# A helical minibinder for a DNA polymerase beta superfamily protein

A tyrosine, met by glutamate, methionine and leucine side chains from the binder, marked the binding site on the target, a DNA polymerase beta superfamily protein from Haemophilus parahaemolyticus. The starting 72-residue minibinder engaged this site through its first two helices. All structures and outcomes here were computed, and none of the binders was made or assayed.

Target sequence: MTQINPTILRECLKILEPYEIIYLGLVGSRYWKTEVESSDWDFFCIVEVDKDCFKSYKNNQLNIHLWGCRNFKNALSKSNPLAWEWLNYSQPVQGQLPDLNHLADTSLLLSRIKHNTQQEFSNQTLSYKQSNWQKRYEGFIQQLTQQVQYGQHQNP

Starting binder sequence: SKEESERIIRGQLEMFYQEAPDMVALAKARGDDSSLQKLIKTLEVIINDPNMPKDIVQMAKDVLAKLRKLMQ

Folding the sequences together gives this model.
Amino acid sequence: MTQINPTILRECLKILEPYEIIYLGLVGSRYWKTEVESSDWDFFCIVEVDKDCFKSYKNNQLNIHLWGCRNFKNALSKSNPLAWEWLNYSQPVQGQLPDLNHLADTSLLLSRIKHNTQQEFSNQTLSYKQSNWQKRYEGFIQQLTQQVQYGQHQNP
Amino acid sequence: SKEESERIIRGQLEMFYQEAPDMVALAKARGDDSSLQKLIKTLEVIINDPNMPKDIVQMAKDVLAKLRKLMQ
Repeated sequence: MTQINPTILRECLKILEPYEIIYLGLVGSRYWKTEVESSDWDFFCIVEVDKDCFKSYKNNQLNIHLWGCRNFKNALSKSNPLAWEWLNYSQPVQGQLPDLNHLADTSLLLSRIKHNTQQEFSNQTLSYKQSNWQKRYEGFIQQLTQQVQYGQHQNP
Repeated sequence: SKEESERIIRGQLEMFYQEAPDMVALAKARGDDSSLQKLIKTLEVIINDPNMPKDIVQMAKDVLAKLRKLMQ
């Protein structure tokens, strides 16, 4: 469990003060412990709003991804890689992830993404999701390769 | 630093271990495993590096074994 810099957390909560927070979680490199000293503190925040909300707040090393609750649920139903990452790989700071029990198709979409390539809802719906997931994985693979090469140069 | 680099690699390998099923499913759906082959090559570099800590080597072996089983 990552210890969150108190100054960073105070600034995060100050920015989020106008919102009704449903869930606030630590995500990204500090969740995975892949950060360097200069890495951002990435937070994901789900808020209760009655219209679309997709905001980013960036300040020095603070990075907040702010989504409306409806927008988060919709992103999950469309297999958005960031929404799925934040669902599975976040450290709770405040609140709880929304109740997903009424999202029976969320379970079916997880099955389509993780285990079944033969039963697609729609090829057109999945094609753009496949590209986004592929780009994300290519990035992770490049990061590992660069990190391994960097370590080899540091150990002559 | 060497300690920092090793911490980062451990986190990255844990992430790939957790994501391996989705990565393989995506490669099958796309009919393209070229990204998986790049990852496998990097895992083999880790495994064969005599200076790599033994726990990192084992993590890389575990990821590689999981990937190969899923790709069958």

## 1. I8R+A29N

With I8R+A29N in helix 1, the candidate underperformed the starting design in silico and was dropped. Binder Ile8 had rested against target Thr34 and Gln147; arginine kept Thr34, reached Val36 and hydrogen-bonded to Gln147. Binder residue 29 only grazed target Gln130 in either form. These contacts do not explain the decline.

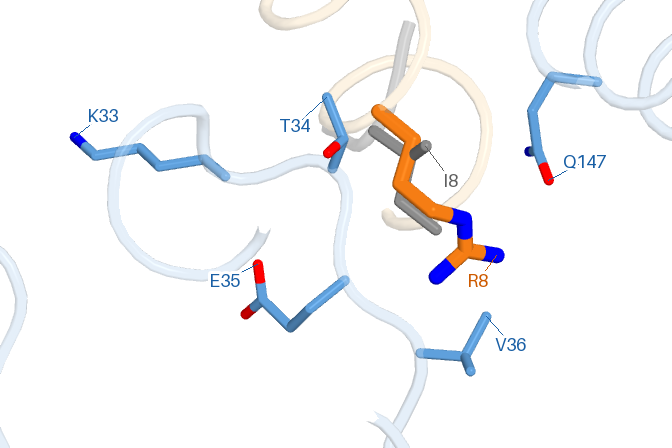
I8R, with the old side chain in gray, the new one in orange, and target residues including Thr34, Val36 and Gln147 in blue. Here and below, any dashes link polar atoms that lie close in one sampled model; some don't hold up in repeat predictions, and the text doesn't count them.

## 2. S5R

S5R, early in helix 1, was predicted to be neutral and was not kept. Binder Ser5 had hydrogen-bonded to target Gln147. The longer arginine bonded to that residue's backbone and lay against target Gly151, apparently an even trade here.

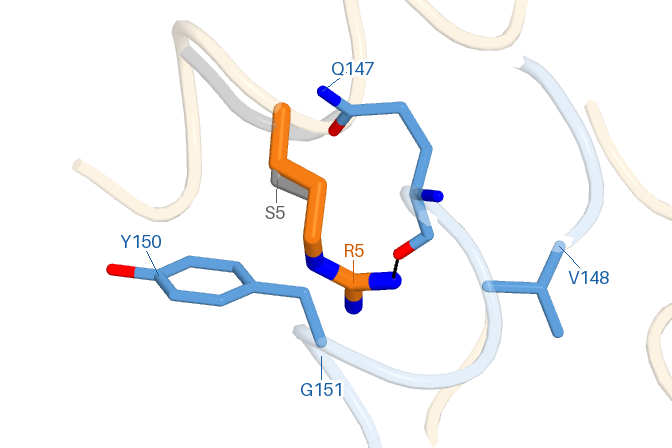
S5R beside target Gln147, Val148, Tyr150 and Gly151.

## 3. R7K+L13W

Predicted binding was far weaker with R7K+L13W in helix 1. Binder Arg7 had hydrogen-bonded to the backbone of target loop residues Lys33 and Glu35 and formed a salt bridge with Glu35, while binder Leu13 had brushed target Leu144. The candidate could not be placed reliably on the target. Lysine's more limited hydrogen bonding or tryptophan's bulk could have been responsible.

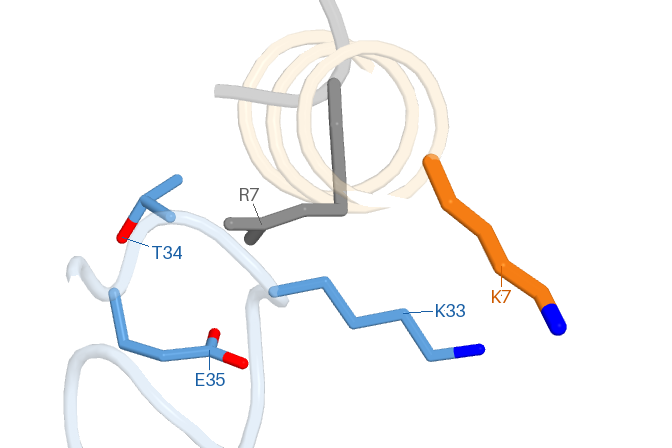
R7K, overlaid on the earlier design's pose, near target Lys33, Thr34 and Glu35.

## 4. L13Q

Predicted affinity fell steeply with L13Q. Although binder Leu13 had hardly met target Leu144, glutamine left the binding mode uncertain. The leucine may support the binder's own hydrophobic packing, which a polar amide would do poorly.

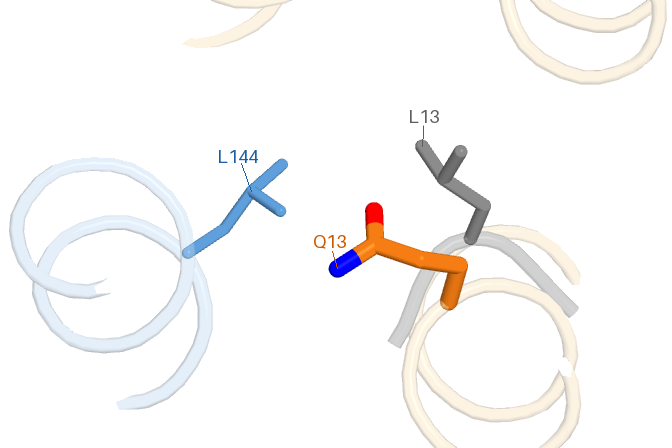
L13Q, superimposed on the earlier design's pose, near target Leu144.

## 5. T42D

T42D, in helix 2, was predicted to be strongly deleterious. Binder Thr42 had nestled among target Leu144, Thr145 and Val148, hydrogen-bonding to Thr145. No dependable complex emerged with aspartate, plausibly because burying a charge against this largely nonpolar patch is costly.

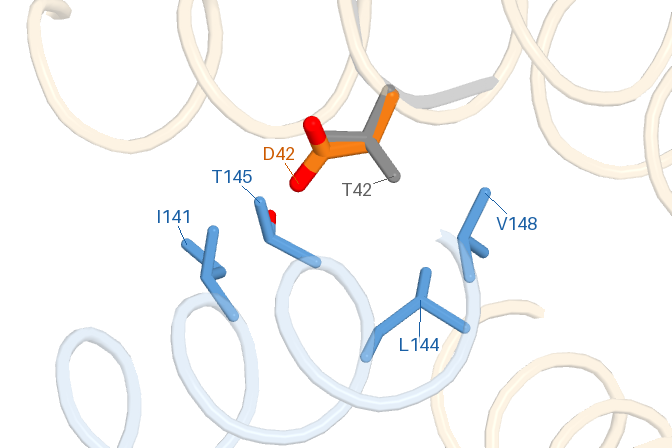
T42D, placed on the earlier design's pose, with target Ile141, Leu144, Thr145 and Val148.

## 6. D22F

The helix 1 change D22F outperformed the starting design in silico, and this candidate became the running best. Binder Asp22 had only skimmed target Ile113, Lys114, Trp133 and Tyr137. Phenylalanine settled against target Trp84, Leu109 and Ile113, probably burying hydrophobic surface that a carboxylate could not use.

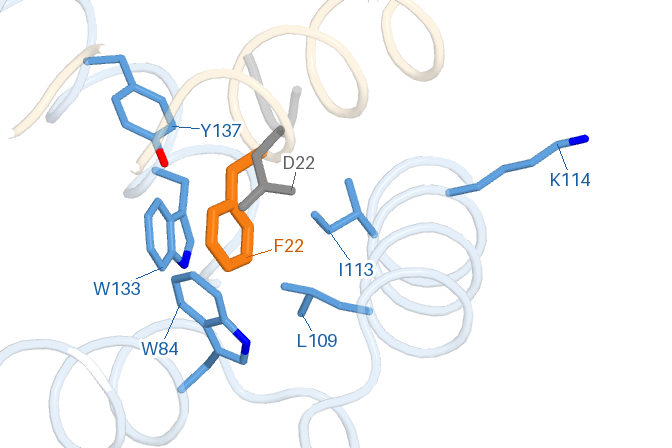
D22F among target Trp84, Leu109, Ile113 and Tyr137.

## 7. R7Y+P21W

A candidate carrying R7Y+P21W in helix 1 was predicted to bind much more weakly than the running best. Binder Tyr7 leaned on target Lys33 but lacked arginine's hydrogen bonds and salt bridge. Binder Pro21 had grazed target Leu110, whereas tryptophan met target Lys114, and neighboring binder Phe22 lost target Trp84 and Ile113. Either disruption could have mattered.

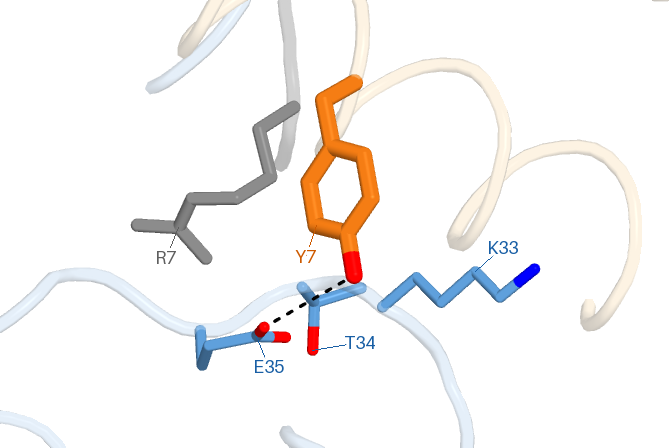
R7Y next to target Lys33, Thr34 and Glu35.

## 8. E4I+R7N

E4I+R7N, near the start of helix 1, underperformed by a wide margin in silico. Neither new residue held a consistent target contact, so binder Glu4's faint touch on target Val36 disappeared along with Arg7's bonds to the loop. Asparagine was probably too short to substitute, besides being uncharged, though its effect was not isolated.

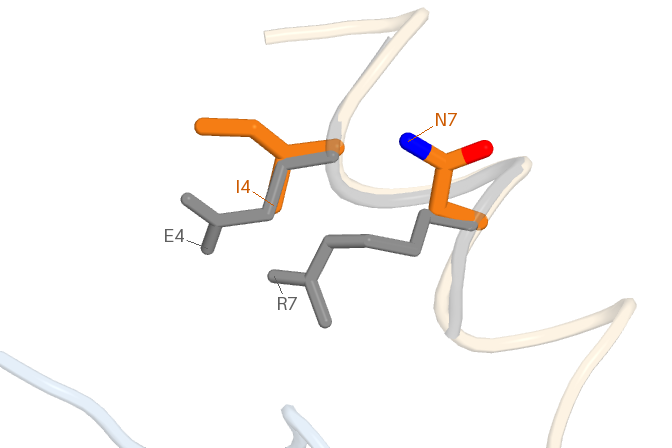
E4I+R7N, with the old binder laid onto the new pose and no target residue close enough to draw.

## 9. E14R+E19H

Predicted affinity rose with E14R+E19H in helix 1, and both changes joined D22F in the running best. Binder Arg14 retained glutamate's contact with target Trp32 and added a hydrogen bond to its backbone. Binder Glu19 had hydrogen-bonded to target Tyr89 and Tyr137; histidine bonded to Glu85 and Tyr137 and fitted against both and Trp84. A polar ring may suit this aromatic, acidic corner better than a carboxylate, but the credit cannot be divided between the changes.

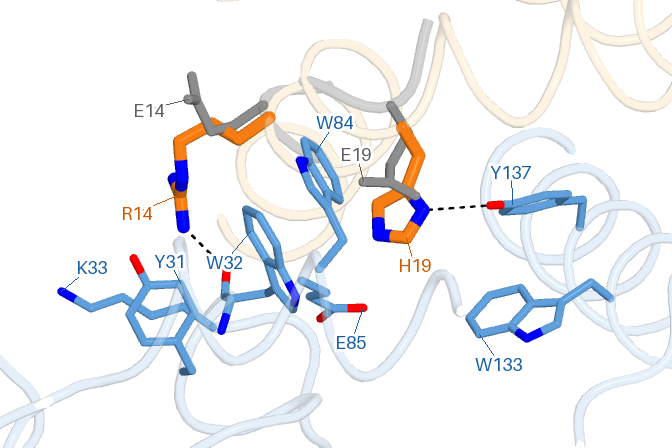
E14R+E19H with target Trp32, Trp84, Glu85 and Tyr137.

## 10. L13M

L13M left predicted binding essentially unchanged and was not adopted. Methionine made fuller contact with target Leu144 than leucine had, while binder Ile9 lost target Val148. Set beside the glutamine result, this suggests that position 13 needs a nonpolar side chain.

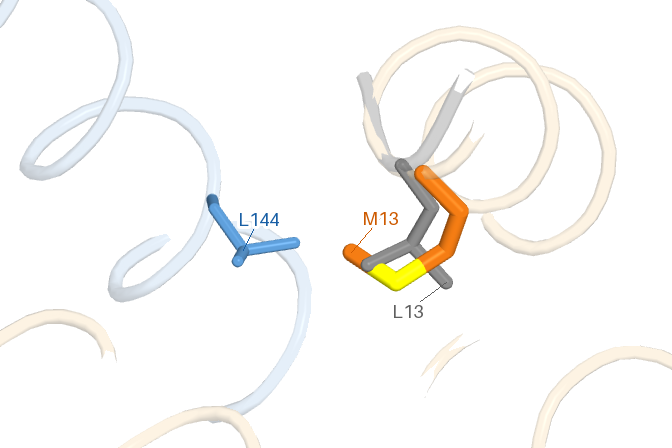
L13M beside target Leu144.

## 11. F22M

F22M performed on a par with the running best in silico, so phenylalanine stayed. Methionine preserved the contacts with target Trp84, Leu109, Ile113 and Tyr137 and exchanged Pro81 for Trp133. Hydrophobic bulk thus seemed to matter more than an aromatic ring.

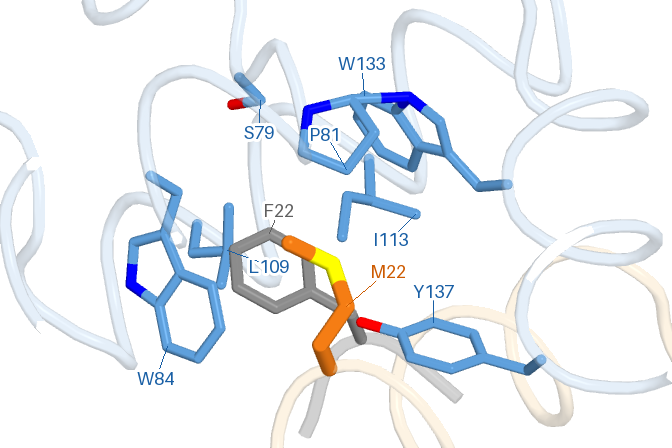
F22M among target Pro81, Trp84, Leu109, Ile113, Trp133 and Tyr137.

## 12. F22Q

With F22Q, predicted binding was weaker. Phenylalanine's close packing gave way to glancing contacts with target Trp84, Phe121, Trp133 and Tyr137. Glutamine is about as large as methionine, so polarity was the likely problem, as with the original aspartate.

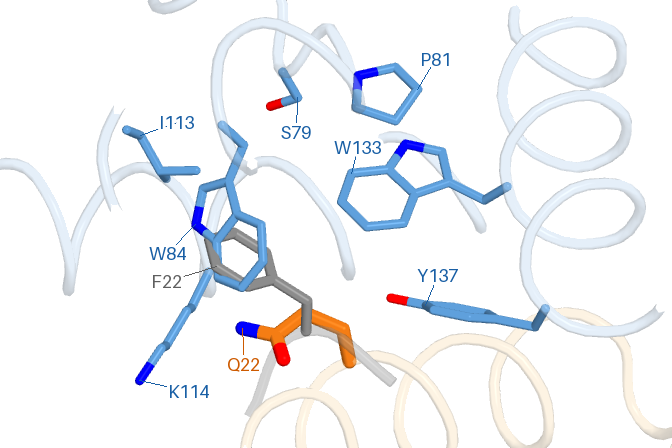
F22Q near target Trp84, Ile113, Trp133 and Tyr137.

## 13. S35G

In helix 2, S35G was predicted to be neutral and was not carried forward. Binder Ser35 had hydrogen-bonded to target Gln134 and Glu138, whereas glycine scarcely reached target Ile141. Binder Arg30 picked up a hydrogen bond to Gln134, which may have compensated.

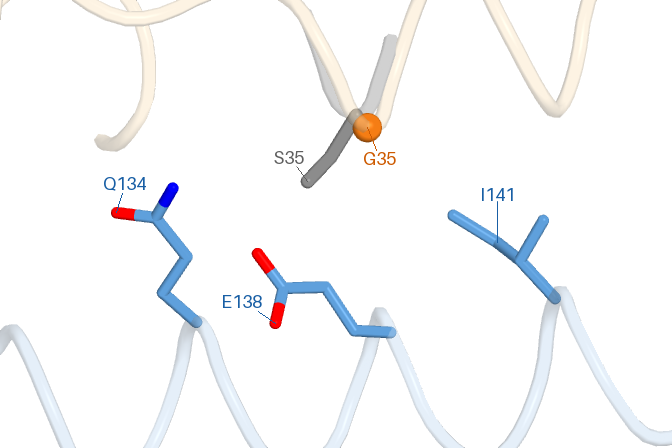
S35G with target Gln134, Glu138 and Ile141.

## 14. M23W+R30N

M23W+R30N, late in helix 1, was predicted to be deleterious. Binder Trp23 covered target Tyr137 and Ile141 just as methionine had. Binder Asn30 replaced arginine's packing against target Gln134 with a hydrogen bond, while binder Ser35 lost its bond to that residue. The contacts point to no clear cause.

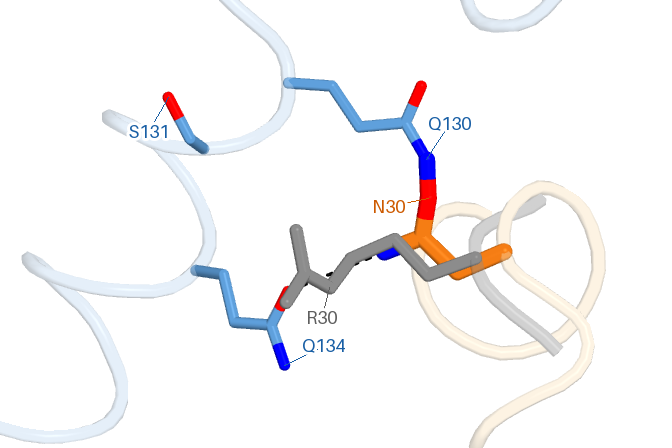
R30N near target Gln130, Ser131 and Gln134.

## 15. S5R

When S5R was tried on the current background, the candidate was predicted to bind more tightly and became the running best. Binder Ser5 had bonded only to target Gln147; arginine hydrogen-bonded to the backbones of both Gln147 and Val148 and lay against Gly151. The Val148 bond was absent when the same change proved neutral in candidate 2, and may explain the difference. Contacts also shifted farther along the helix, where binder Ala25 met target Leu109 and binder Phe22 traded target Ile113 for Ser79.

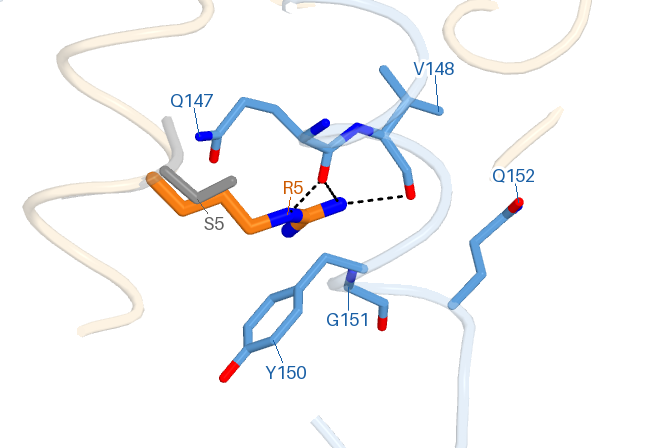
S5R beside target Gln147, Val148, Gly151 and Gln152.

## 16. F16M+A29R

Predicted affinity fell with F16M+A29R in helix 1. Binder Met16 kept phenylalanine's partners, target Phe140, Ile141 and Leu144. Binder Ala29 had sat against target Lys114, but arginine merely brushed Ile113 and Thr117, and binder His19 lost its hydrogen bond to target Glu85. Looser filling at position 16 or excess bulk at 29 could have contributed.

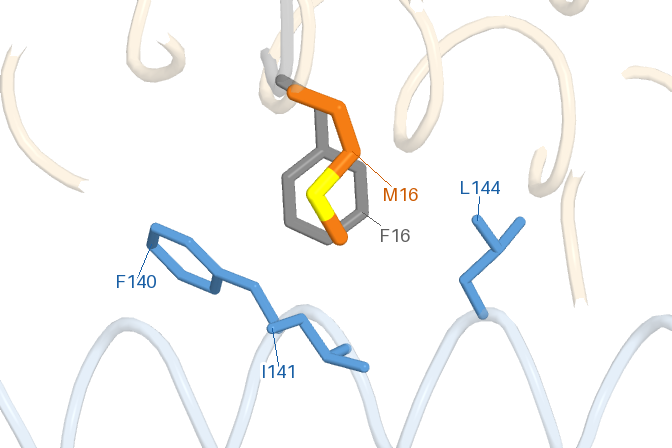
F16M against target Phe140, Ile141 and Leu144.

## The resulting design

The best design overall was candidate 15, carrying S5R+E14R+E19H+D22F. It far outperformed the starting design in silico, and its interface was modelled with confidence.

Final binder sequence: SKEERERIIRGQLRMFYQHAPFMVALAKARGDDSSLQKLIKTLEVIINDPNMPKDIVQMAKDVLAKLRKLMQ

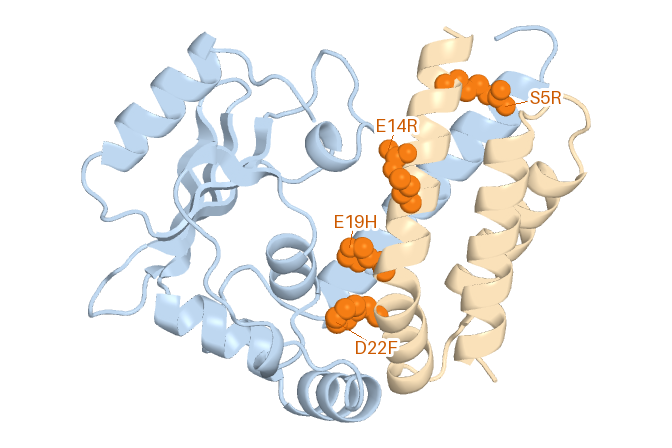
The whole final complex, with the target in pale blue, the binder in pale orange and the side chains that differ from the start as orange spheres.

## What this target wants from a binder

The predictions favored a hydrophobic center. Binder position 22 did best with phenylalanine or methionine against target Trp84 and Leu109. Binder Met15, Phe16 and Met23 covered the target stretch from Tyr137 to Leu144, though their individual contributions were not isolated. Small, uncharged Thr42 suited helix 2, and leucine or methionine suited position 13.

Around that center, the predictions favored arginines that reach the target's backbone: binder Arg7 at the Lys33 to Glu35 loop and, depending on background, binder Arg5 at Gln147 and Val148. Binder Arg14 and His19 were favored as a pair, engaging target Trp32 and the corner formed by Trp84, Glu85 and Tyr137.

The predictions argued against polar residues at binder position 22, glutamine at 13 and aspartate at 42. Replacing binder Arg7 also looked risky: every candidate lacking it had far weaker predicted binding, although each carried a second change.